User: The target is the bacterial protein Pep1: MNRRTKLLAALSGAALAVSAAYAQDPKDVPQKTGVTPNDLVVRGVDGAENLEFIVIDVKYEPGGINRRHYHPAAVTFYVLSGTPVFQEEGKEPVTLKPGDSLLVPAGTTHSHWNPSRTQGVRWLEFIVAERGKGKSIRKP

The starting minibinder, 63 residues long, is: MIKVMELTEEDIKKEKEISKMLNDKDIENIKEMIKNAMKNAGMSEERADKMAEAFVEKLKKYQ

Where does it sit?

Expert: Its three helices lie against the target's strands, where hydrophobic residues such as Leu40, Phe53, Leu80 and Phe126 mix with Tyr78, Arg43 and Arg122. All structures and binding outcomes here are computational predictions, not measurements.

User: True or false: D26L would boost the binder's affinity.

Expert: False; predicted affinity goes down. Asp26, in binder helix 2, rests against target Tyr78 and hydrogen-bonds to it. Leucine's side chain cannot make that bond, which may be why the mutant has no reliable placement.

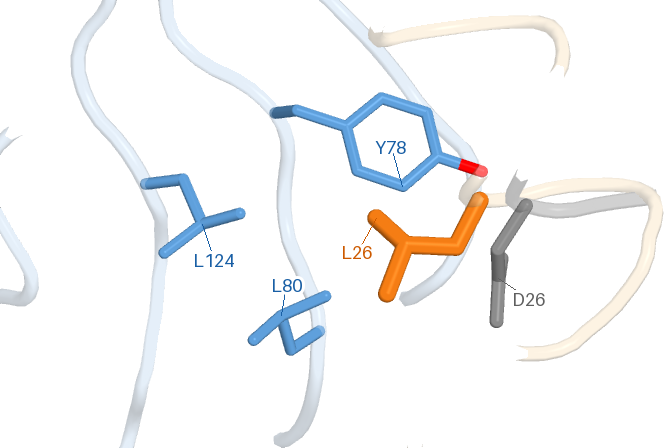
D26L is overlaid on the earlier pose near target Tyr78, Leu80 and Leu124, with the old side chain gray, the new one orange and target residues blue. These views use one predicted model apiece and draw its polar contacts as dashes; the discussion ignores those that don't recur across predictions.

User: Does R47M leave affinity intact?

Expert: No, computed affinity drops. Arg47, in binder helix 3, hydrogen-bonds to the backbone of target Asp46. Methionine has no side-chain donor, a plausible cause, though its own contacts are uncertain.

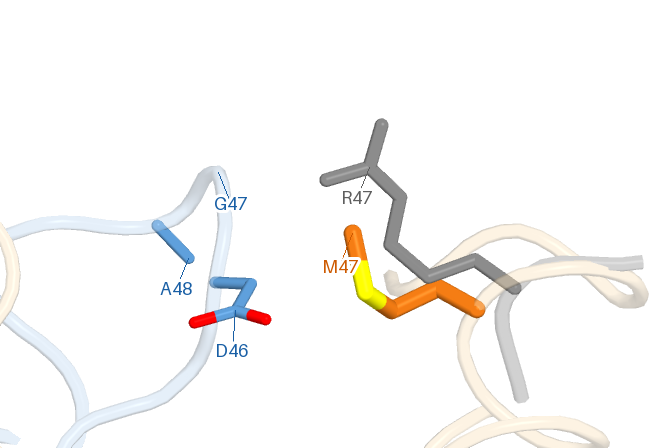
R47M is shown with target Asp46, Gly47 and Ala48.

User: True or false: E17A strengthens binding.

Expert: False; predicted binding is essentially unchanged. Glu17, in binder helix 1, forms a salt bridge with target Arg122, while alanine makes no lasting contact. The bridge seems to add little, so the starting design stays.

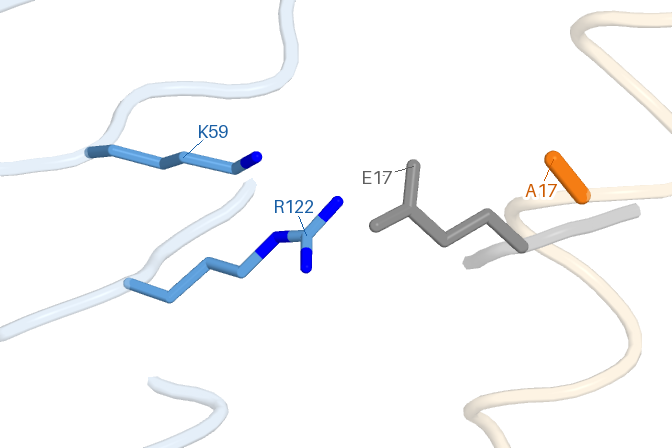
E17A is shown with target Lys59 and Arg122.

User: Does the M21K mutant hold onto the target as well as before?

Expert: No, it is predicted to hold on far less well. Met21, in binder helix 1, lies against target Leu80 and Arg122. The mutant cannot be placed with confidence, but lysine would bring a positive charge beside a hydrophobic residue and another positive charge, probably a poor match for both.

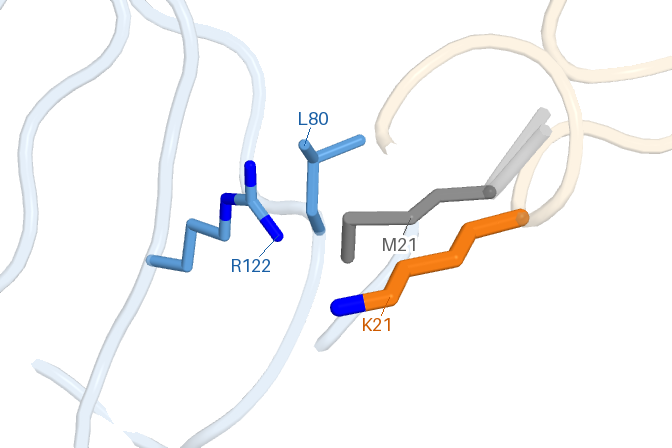
M21K is shown with target Leu80 and Arg122.

User: True or false: M5I would raise affinity.

Expert: False; modelled affinity stays level. The binder's loop residue Met5 leans on target Val41 and Val42, whereas isoleucine only grazes Val42 and Arg43. Close packing here appears dispensable, and Met5 stays.

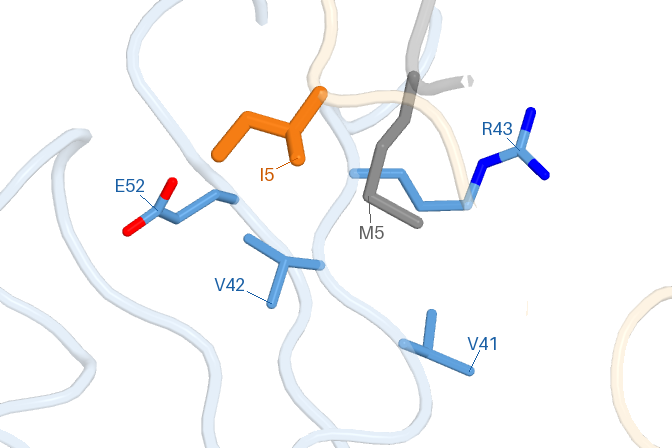
M5I is shown with target Val41, Val42, Arg43 and Glu52.

User: Is affinity preserved with I34G?

Expert: No, predicted affinity falls. Ile34, in binder helix 2, meets the rings of target Phe53 and Phe126, and the mutant has no dependable pose. Glycine removes that packing and tends to loosen helices, which this version of the binder may be unable to absorb.

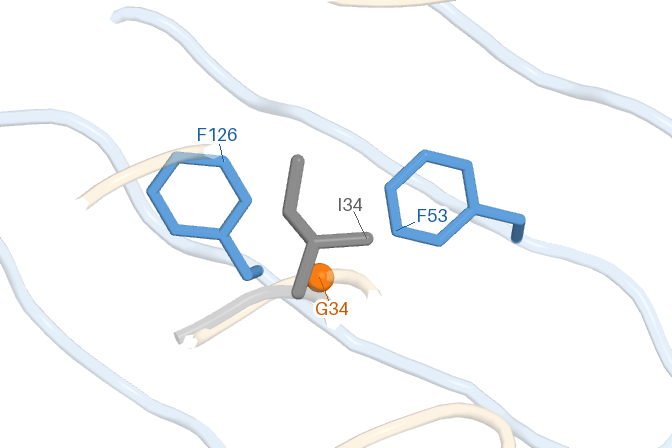
I34G is shown with target Phe53 and Phe126.

User: True or false: E15F strengthens binding.

Expert: True, predicted binding improves. In binder helix 1, Glu15's salt bridge with target Arg43 gives way to a ring resting on target Val41, and binder Lys14 gains a hydrogen bond to target Asn38. Hydrophobic cover seems to suit this spot better than charge. This becomes the best design so far.

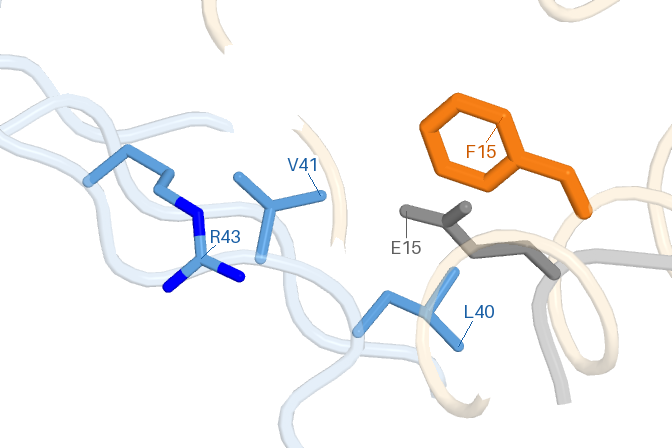
E15F is shown with target Leu40, Val41 and Arg43.

User: With D26E added, does that design hold on as well?

Expert: No, its computed hold is far weaker. Glutamate keeps binder Asp26's charge but is one carbon longer, and no trustworthy pose emerges. Together with D26L, this suggests that the hydrogen bond to target Tyr78 needs both an acceptor and a short reach.

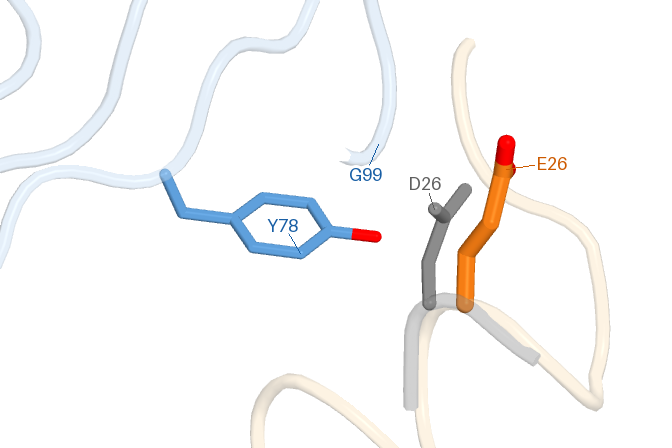
D26E is shown with target Tyr78 and Gly99.

User: True or false: D11E would boost affinity.

Expert: True, predicted affinity goes up. In the best design so far, Asp11 of helix 1 forms a salt bridge with target Arg43, and glutamate keeps it. Binder Phe15 gains contact with target Leu40, and binder Glu17 pairs with target Lys59. Perhaps the longer side chain lets the helix settle better. D11E is carried forward with E15F.

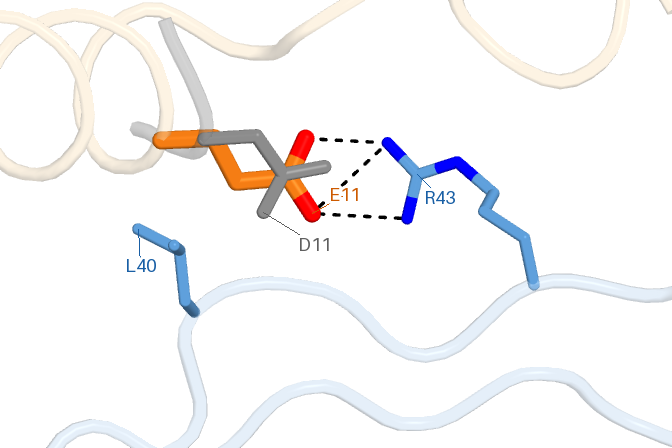
D11E is shown with target Leu40 and Arg43.

User: Does M43V leave affinity intact?

Expert: Modelled affinity actually increases. At this binder loop position, both methionine and valine touch target Val45, but now binder Met38 reaches it too. The compact valine may leave room for that neighbor. M43V joins the best design so far.

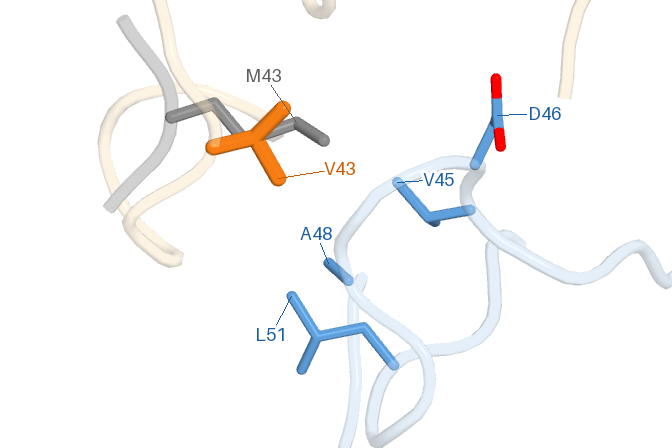
M43V is shown with target Val45, Asp46, Ala48 and Leu51.

User: True or false: I34G strengthens binding in this updated design.

Expert: False; predicted binding is about the same. Glycine only skims target Phe53 and Phe126. Binder Ile18, Met33 and Met38 lose some packing, while binder Met51 gains contact with target Val45. Since I34G hurt the starting design, the retained changes may now cushion the loss. Ile34 stays.

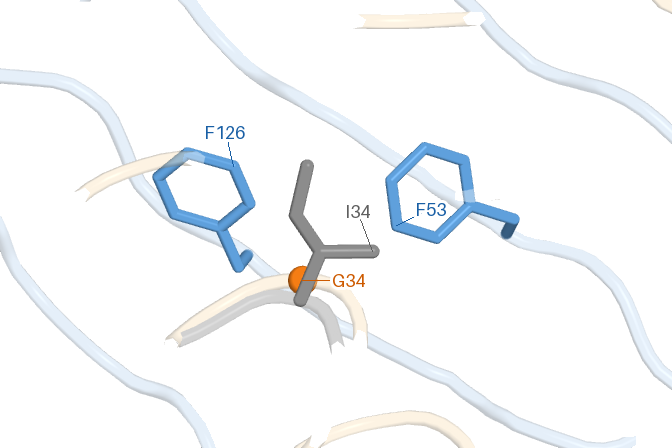
I34G is shown with target Phe53 and Phe126.

User: Does the F15Y mutant hold on as well as before?

Expert: No, it is expected to hold less well. Binder Phe15 covers target Leu40 and Val41, while tyrosine keeps only Leu40. Despite some new packing elsewhere, target Arg43 loses its bonds to binder Glu11 and the Glu6 backbone. The added hydroxyl may suit this hydrophobic patch poorly and shift the binder.

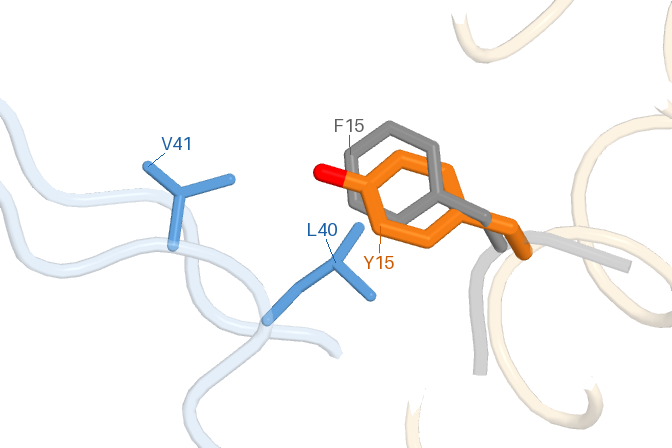
F15Y is shown with target Leu40 and Val41.

User: True or false: F15M would raise affinity.

Expert: False; computed affinity stays level. Methionine also touches only target Leu40, so losing Val41 alone is unlikely to explain the tyrosine result. Nonpolar character seems more important than a ring. The binder keeps Phe15.

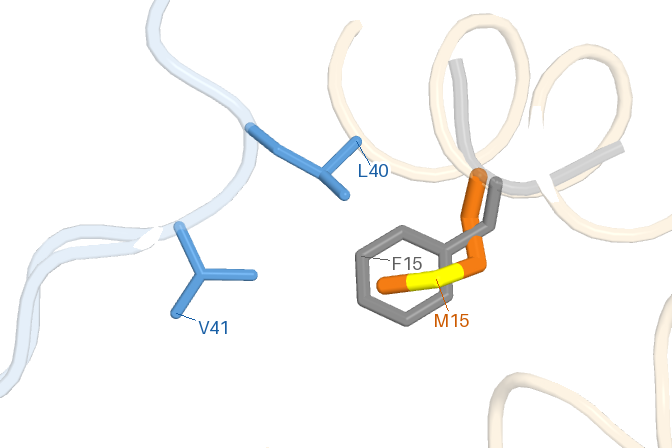
F15M is shown with target Leu40 and Val41.

User: Does L7N leave affinity intact?

Expert: No, predicted affinity drops. The binder's loop residue Leu7 just brushes target Val41 and Arg43, and asparagine makes no stable contact. Binder Glu6 and Glu11 lose their bonds to target Arg43, as does binder Glu17 with target Lys59. Leucine may help position this stretch of the binder.

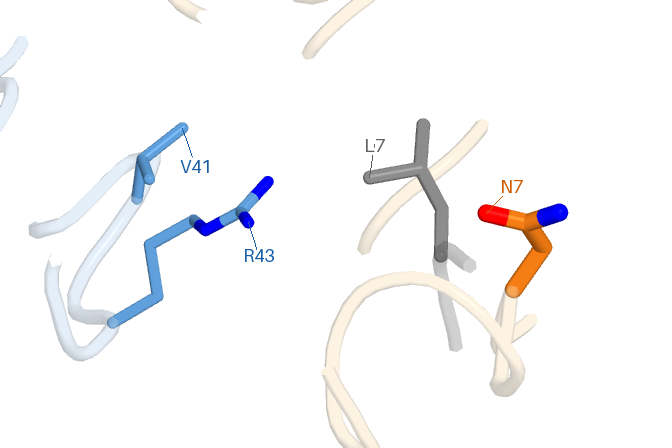
L7N is shown with target Val41 and Arg43.

User: True or false: I2K strengthens binding.

Expert: False; modelled binding is essentially unchanged. Neither side chain engages the target steadily from this loop at the binder's N-terminus, which probably explains the tolerance. The change is not kept.

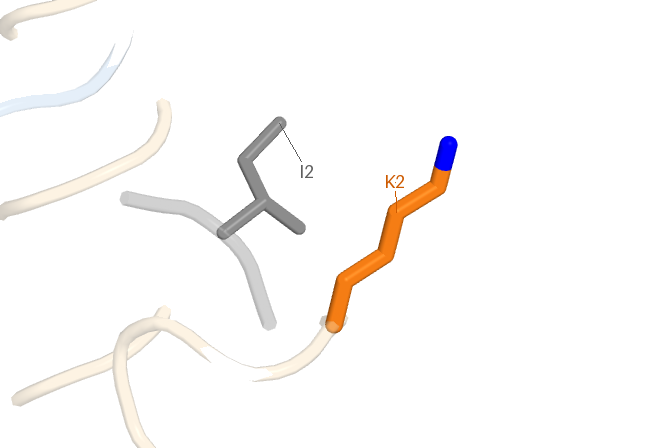
I2K is shown with the old binder overlaid on the new pose and no target residue near enough to draw.

User: Does the N29L mutant still hold on as well?

Expert: Yes, about as well in the prediction. Asn29, in binder helix 2, both touches and hydrogen-bonds to target Tyr78, and leucine keeps only the packing. This hydrogen bond looks expendable, unlike that of binder Asp26. Asn29 stays.

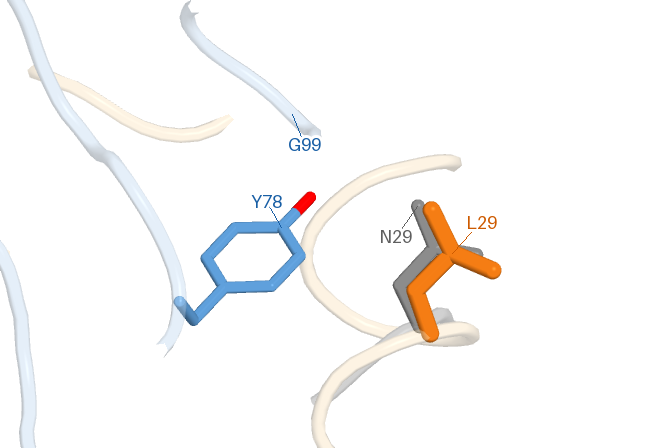
N29L is shown with target Tyr78 and Gly99.

User: Which design ranks best overall?

Expert: D11E+E15F+M43V, which is predicted to bind far better than the start: MIKVMELTEEEIKKFKEISKMLNDKDIENIKEMIKNAMKNAGVSEERADKMAEAFVEKLKKYQ

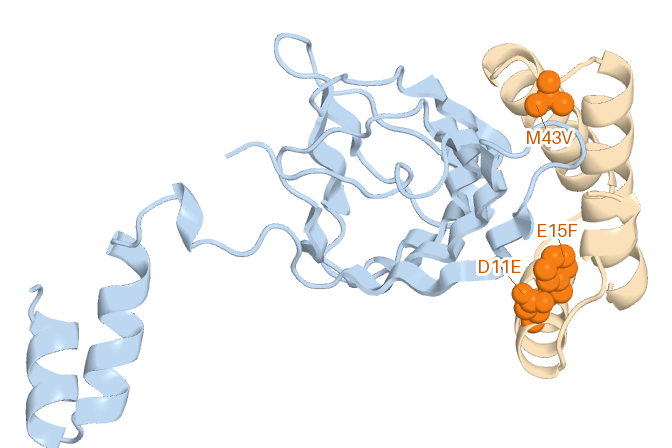
The final complex shows the target in pale blue and the binder in pale orange, with side chains that differ from the start as orange spheres.

User: What does this target want from a binder?

Expert: The predictions favor a broad nonpolar face. That means binder Phe15 or Met15 on target Leu40, Met21 on target Leu80, and a compact Val43 on target Val45. Binder Ile30, Met33, Ile34, Met38, Met51 and Phe55 together cover target Phe53 and Phe126, although only Ile34 is varied here, and its value depends on the rest of the design.

Among polar contacts, they favor a short Asp26 at target Tyr78, a longer Glu11 at target Arg43, and Arg47 at target Asp46. The backbone of binder Val4 and Glu6 also bonds to target Arg43, with binder Leu7 apparently supporting that loop.

Binder positions 2, 5, 17 and 29 tolerate the changes tried. The predictions argue against lysine at 21, glutamate or tyrosine at 15, asparagine at 7, methionine at 47, and leucine or even the chemically similar glutamate at 26.